The starting design was a 67-residue, three-helix minibinder, modelled against a helix-turn-helix type 11 domain-containing protein from Ligilactobacillus.

Target sequence: MTINGIPTTDKHIIAIYNLLLNATLEKPIRTSFLKAATGLNERTIRDRINRLVFDYGIPAGTTRTQNAGYFIAKTEEELKAIYLPILAQGKEELRRVSKLKENFTNWNKEEQ

Starting design: MSEAEKQAAADFREMLRRLRKIYIKYRGREEGERLFAEGEKAFREQGNLTKEEQERFLAQADEALKQ

All structures and binding effects described here came from computation, not experiment.

The binder sat mainly on its second and third helices. In helix 2, Q46 hydrogen-bonded to the backbone of target P28 and R30, and A42 rested against target S32. In helix 3, F57 lay across target L19, F33, A36 and A37, while E53 and E63 formed salt bridges with target K27 and K11, respectively. Helix 1 reached the backbone of target A36 through a hydrogen bond from Y23. This design was the initial running best, and each mutant was built on the running best and compared with it.

The first mutant, N48E with A64E, ranked far worse. Binder N48, in a loop, had only grazed target K27, while A64 had rested on target T38. The mutant could not be placed reliably on the target, leaving no new contacts to read. A carboxylate is costly to shield from water, so it may have suited position 64 poorly, but the two mutations were not separated.

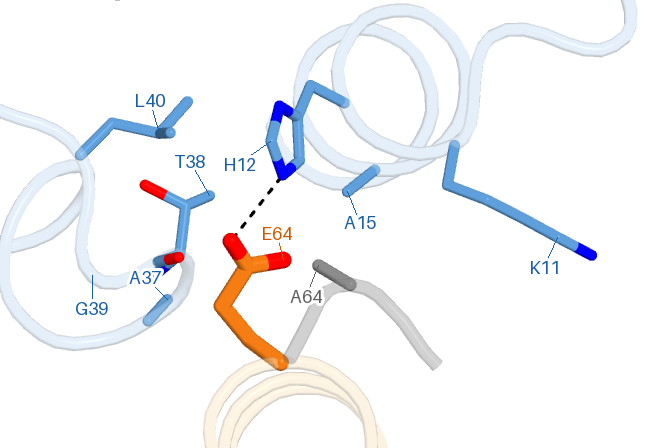
A64E is shown with the old side chain in gray, the new one in orange, and target residues including H12, A15 and T38 in blue. Here and below, any dashes link polar atoms that lie close in one sampled model; some don't hold up in repeat predictions, and the text doesn't count them.

With F43E, Q46E and F57W together, the modelled interface deteriorated sharply. All three original side chains had touched target F33, and no dependable binding mode remained. Placing acids beside that aromatic ring could have been costly, as could fitting a larger ring at binder position 57.

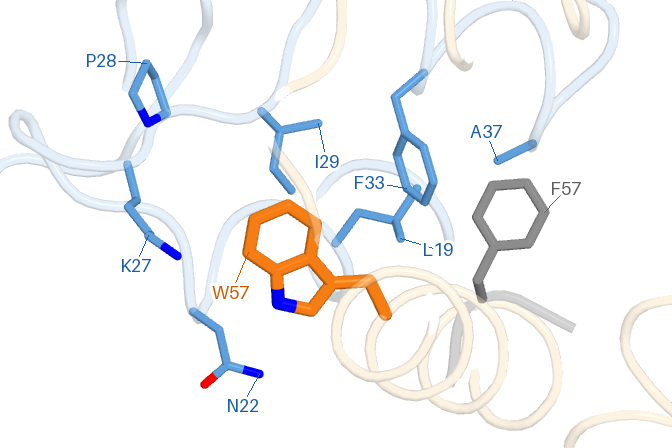
F57W is shown among target residues including L19, I29, F33 and A37.

Q60K, on its own, ranked far worse. In helix 3, the glutamine had lain against target A15, N18 and L19 and hydrogen-bonded to N18. With lysine, the binder's placement became uncertain. A plausible inference is that a long, charged side chain was a poor match for the nonpolar surface of A15 and L19.

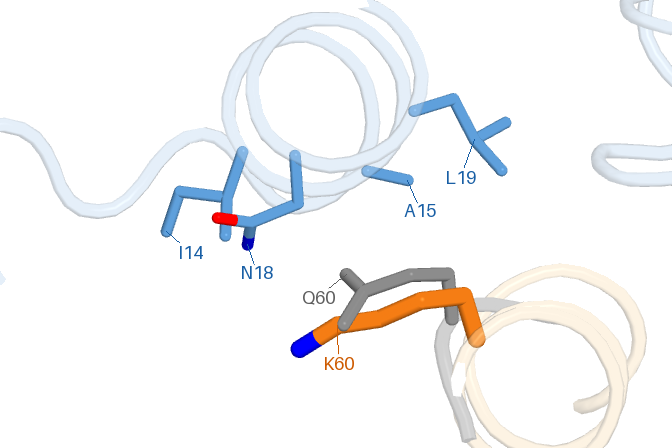
Q60K appears beside target I14, A15, N18 and L19.

Combining A42R, R56M and F57M caused a large deterioration of the modelled interface. Binder A42 had sat against target S32, R56 had brushed target N18 and N22, and F57 had covered the hydrophobic patch around target F33. No trustworthy arrangement emerged. Arginine may have been too large for position 42, and a flexible methionine may have been a poor substitute for the flat ring at 57.

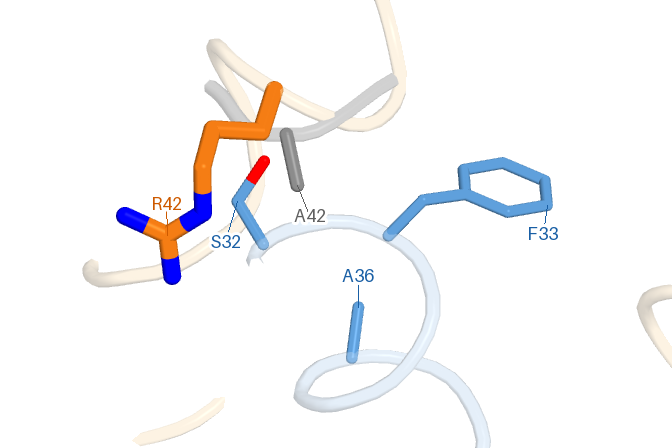
A42R, overlaid on the earlier design's pose, is shown with target S32, F33 and A36.

The mutant carrying Q46E and E53Q ranked far worse and had no well-defined position on the target. Binder Q46 had bonded to the backbone of the target loop at P28 and R30, and E53 had paired with target K27. A glutamine amide can both donate and accept hydrogen bonds, whereas a glutamate side chain ordinarily only accepts them. Losing that donor could explain the result, though Q46E was not isolated.

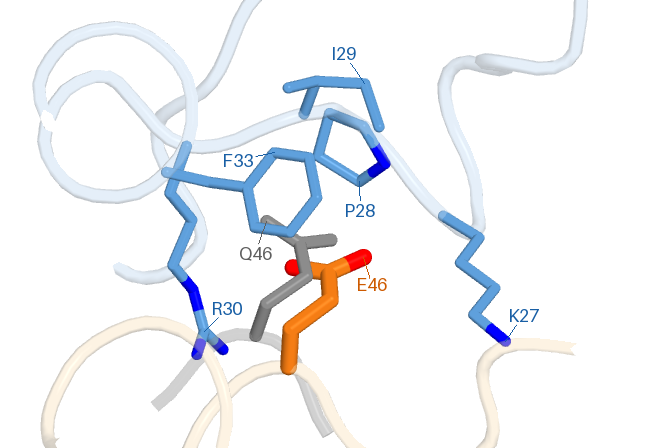
Q46E is drawn with target K27, P28, I29, R30 and F33.

A42L alone made the modelled interface deteriorate greatly. The alanine methyl group had met target S32 directly, and with leucine there the complex could no longer be predicted with confidence. Both residues are nonpolar and comfortable in helices, which points to size as the problem: helix 2 probably passed too close to the target to admit more atoms.

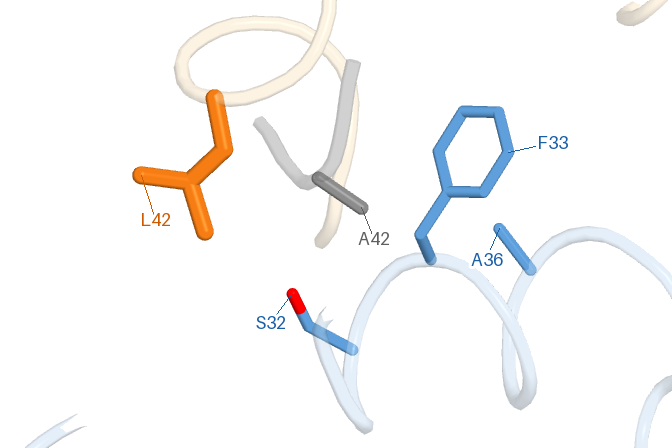
A42L is superimposed on the earlier pose, next to target S32, F33 and A36.

At the same position, A42Y ranked far worse. The alanine's contact with target S32 again gave way to an uncertain placement. Tyrosine has a hydroxyl that could in principle bond to a serine, but its ring presumably had no room here.

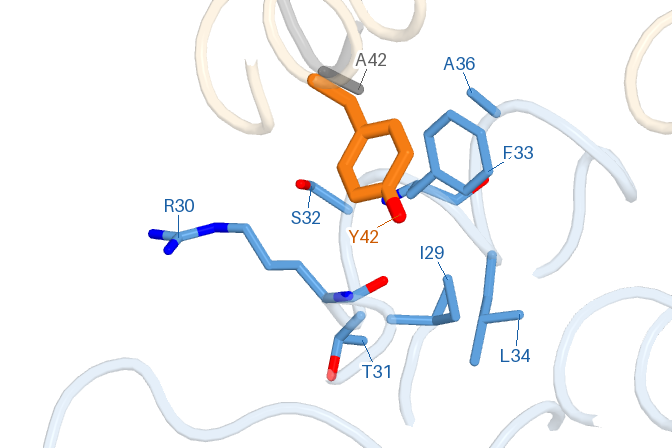
A42Y is set onto the earlier pose, with target residues including R30, S32, F33 and A36.

Pairing A42L with F57M gave a mutant that ranked far worse. The original residues had contacted target S32 and the patch around target F33, respectively, and their replacements yielded no reliable complex. Because A42L had been enough to cause such a fall by itself, this mutant said little about methionine at binder position 57.

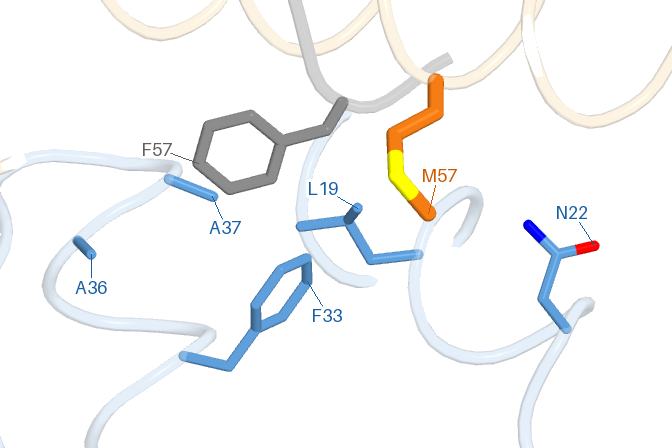
F57M is shown with target L19, N22, F33, A36 and A37.

Under R56M, E63Q and L65K, all in helix 3, the modelled interface deteriorated severely. Binder R56 had made only glancing contact, but E63 had formed a salt bridge with target K11, and L65 had leaned on target T38. The new contacts could not be established. Removing an acid and adding a lysine may have made this end of the helix less welcoming to the positive charge of K11.

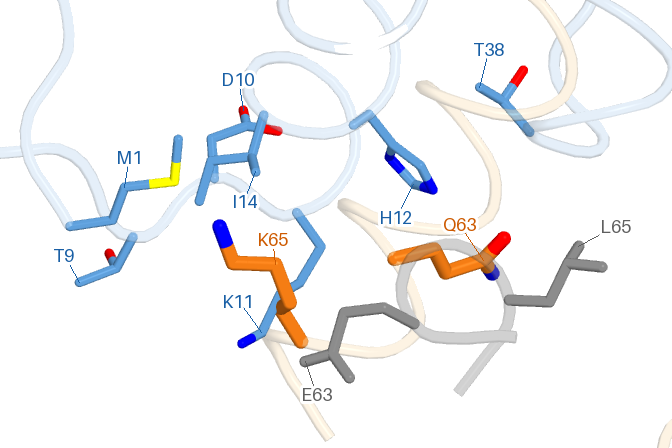
L65K and E63Q are overlaid on the earlier pose, with target residues including D10, K11, H12 and T38.

The combination of Q54I, Q60V and A64M ranked far better and became the running best. Binder position 54 had no persistent target contact before or after. V60 gave up the glutamine's hydrogen bond to target N18 but stayed against target A15 and L19. M64 kept the alanine's contact with target T38 and extended to target H12 and A15. Elsewhere, binder E53 gained contact with target N22, and R56 with target N18 and L21, while A61 lost touch with target A37.

Better nonpolar coverage around target A15 is a reasonable explanation, although no single mutation can take the credit. The result also showed that the hydrogen bond to N18 was dispensable in this setting, suggesting that the trouble with Q60K lay in the lysine itself.

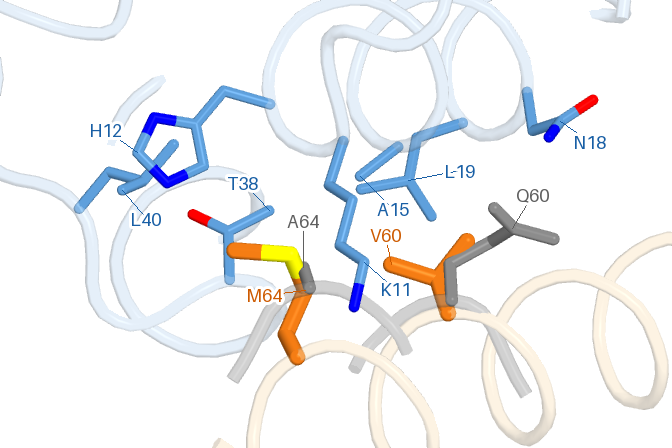
Q60V and A64M are shown with target residues including H12, A15, N18, L19 and T38.

With L65F, the modelled interface improved, and the mutation was carried forward. In the running best, binder L65 had no longer held a consistent contact, whereas phenylalanine reached target T38 and G39. Glycine leaves its backbone exposed, which may have given the flat ring a surface to lie on. Binder E45 also gained a hydrogen bond to target S32, and F57 and V60 gained contacts with target A36 and A37, respectively. In exchange, binder F43, E53 and R56 parted from target A36, N22 and L21, in that order.

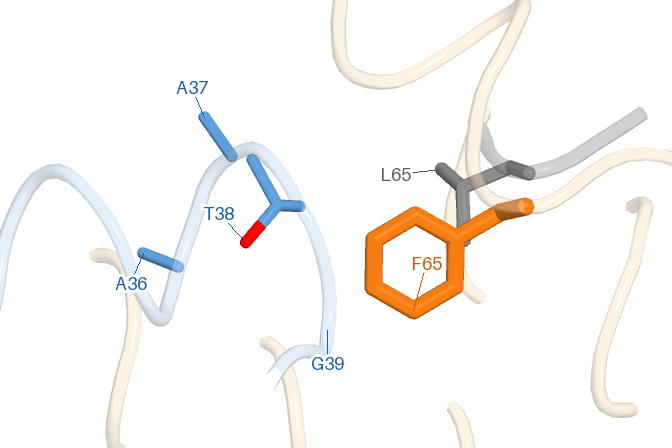
L65F appears alongside target A36, A37, T38 and G39.

E45W with M64F ranked far worse. Binder W45 lay against target R30, replacing the glutamate's hydrogen bond to target S32. In the running best, M64 had touched target K11, H12, A15, T38 and L40, and F64 kept all but L40. Binder M15 and F43 picked up target F33 and A36, respectively, but A42 lost target S32 and F65 lost target T38. One or both of the new rings may have shifted the way the binder sat, at a cost the added contacts did not repay.

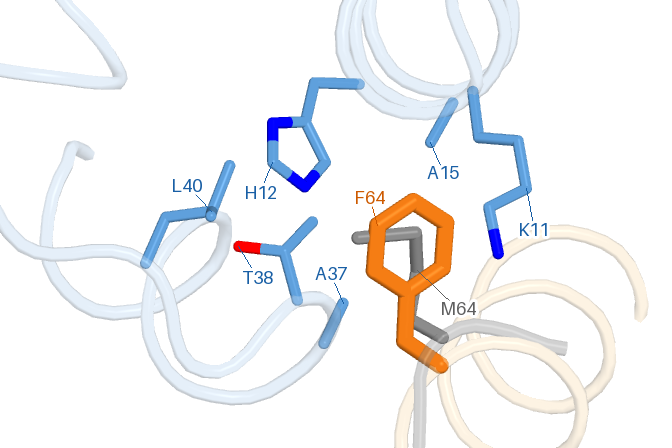
M64F is drawn among target residues including K11, H12, A15, T38 and L40.

When Q46D, N48E and V60E were introduced, the modelled interface deteriorated steeply. Binder Q46 had bonded to the target loop, the backbone of N48 had by now bonded to target K27, and V60 had covered target A15, L19 and A37. The mutant had no convincing docked position. Aspartate is shorter than glutamine and lacks its donor group, and glutamate at 60 brought charge to a nonpolar patch, so there was more than one likely cause.

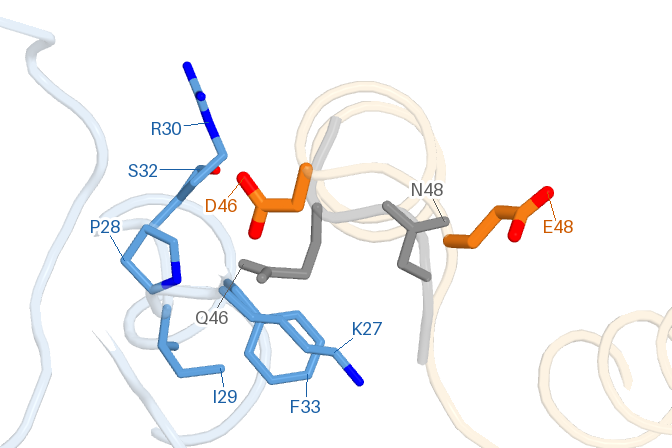
Q46D and N48E are placed on the earlier pose, near target residues including K27, P28, R30 and F33.

L49K left the ranking about unchanged and was not kept. Like the leucine in this binder loop, lysine rested on target F33, probably using the hydrocarbon part of its side chain. Target K27 lost both its hydrogen bond with the backbone of binder N48 and its salt bridge with binder E53, and M64 lost contact with target K11. Those interactions apparently contributed little, or their loss was offset in a way the contacts did not reveal.

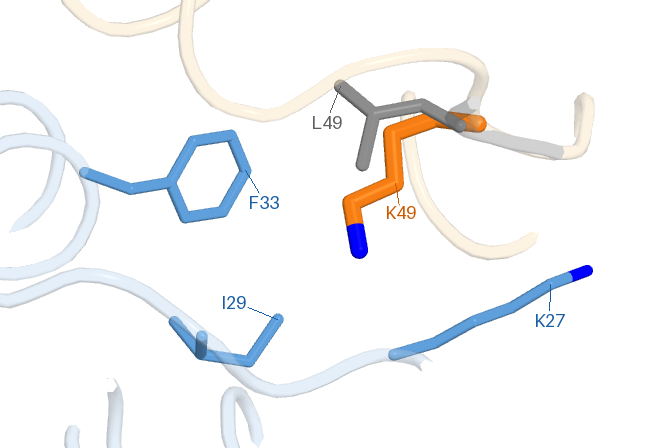
L49K is shown next to target K27, I29 and F33.

The mutant with A42W, E45Q and E53Q ranked far worse. Binder A42 and E45 had both engaged target S32, and E53 had paired with target K27, but afterwards no placement could be trusted. Given the results for leucine and tyrosine at position 42, tryptophan was the leading suspect, though removing the acids may have contributed.

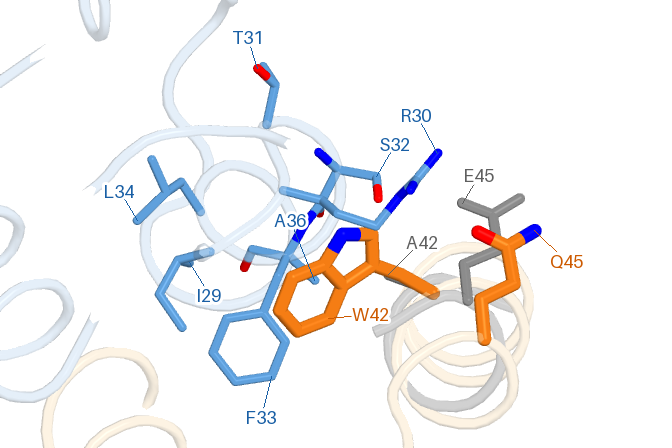
A42W and E45Q are superimposed on the earlier pose, with target residues including R30, S32, F33 and A36.

F43A together with R56T ranked better, and both mutations joined the running best. Binder F43 had pressed against target F33, which alanine only skimmed. T56 retained the arginine's contact with target N18 and added target L19. The compact threonine may have fitted that target helix better, or removing the ring may have eased crowding near F33. The contacts did not settle which, but the design evidently could do without an aromatic residue at 43.

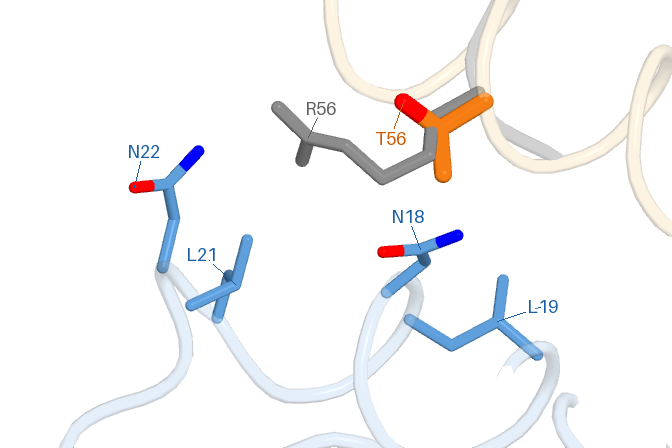
R56T appears with target N18, L19, L21 and N22.

After A42G, the modelled interface was about as good as before, so the running best kept its alanine. That side chain had sat against target S32, whereas glycine made only faint contact with target S32 and F33. Removing the methyl group cost little while enlarging it had cost a great deal, which suggests that position 42 mainly needed to stay out of the way.

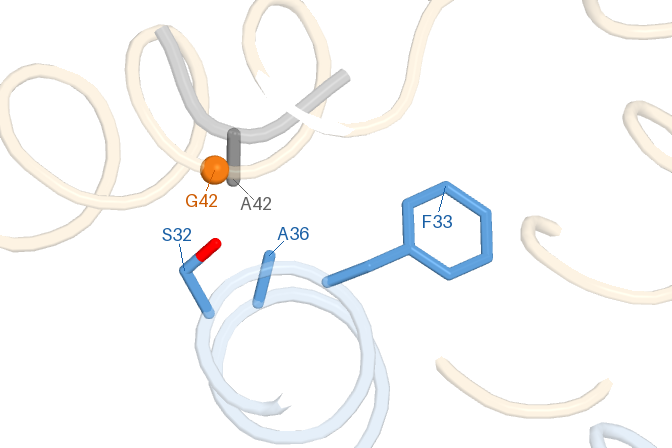
A42G is drawn beside target S32, F33 and A36.

A42R combined with L49F ranked far worse. Binder A42 had contacted target S32 and L49 had contacted target F33, and the mutant's position was too uncertain to interpret. Crowding at 42 would be a sufficient explanation, so the effect of phenylalanine at 49 remained unknown.

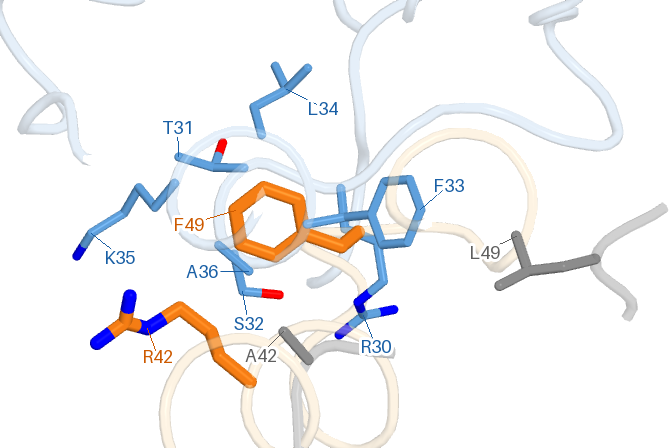
A42R and L49F are overlaid on the earlier pose, with target residues including S32, F33, K35 and A36.

With Y23V, Q46E and M64Y, the modelled interface deteriorated greatly, and no credible complex was obtained. Binder Y23 had bonded to the backbone of target A36, Q46 had bonded to that of target P28 and R30, and M64 had nestled among target K11, H12, A15, T38 and L40. Any of the mutations could have hurt: valine lacks the tyrosine hydroxyl, glutamate lacks the amide donor, and tyrosine is bulkier and less adaptable than methionine.

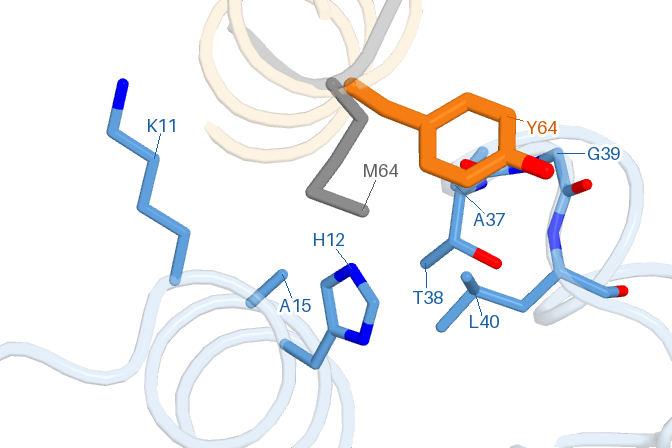
M64Y is shown among target residues including K11, H12, A15, T38 and L40.

The best design overall carried F43A, Q54I, R56T, Q60V, A64M and L65F. It ranked far better than the start, and its interface was predicted with confidence.

Final design: MSEAEKQAAADFREMLRRLRKIYIKYRGREEGERLFAEGEKAAREQGNLTKEEIETFLAVADEMFKQ

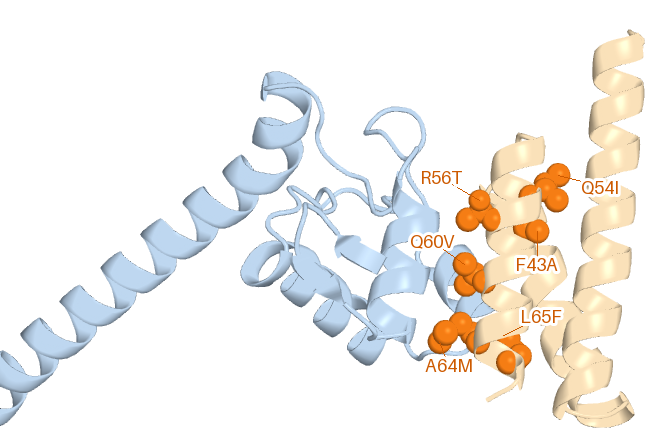
The whole final complex is shown with the target in pale blue, the binder in pale orange, and the side chains that differ from the start as orange spheres.

Against this target, the predictions favored a largely nonpolar face on binder helix 3. F57 covered target F33, A36 and A37, a compact V60 met target A15, L19 and A37, and a flexible M64 reached among target K11, H12, A15, T38 and L40. An aromatic residue at 65, lying on target T38 and G39, was the only gain traced to a single mutation. Threonine at 56, against target N18 and L19, was favored in company with alanine at 43, while I54 came along without an evident interface role.

On helix 2, the predictions favored alanine or glycine at 42, opposite target S32, and keeping glutamine at 46 to bond with the backbone of the target loop, although 46 was only ever changed alongside other positions. Around the edge, the best design retained the hydrogen bond from binder Y23 and the salt bridges from E53 and E63, none of which was shown to be essential. Position 49 accepted either leucine or lysine against target F33. The clearest things to avoid were a side chain larger than alanine at 42 and lysine at 60. On the weaker evidence of combined mutations, the predictions also argued against acids at 46, 60 and 64, aromatic rings at 64, and replacing F57.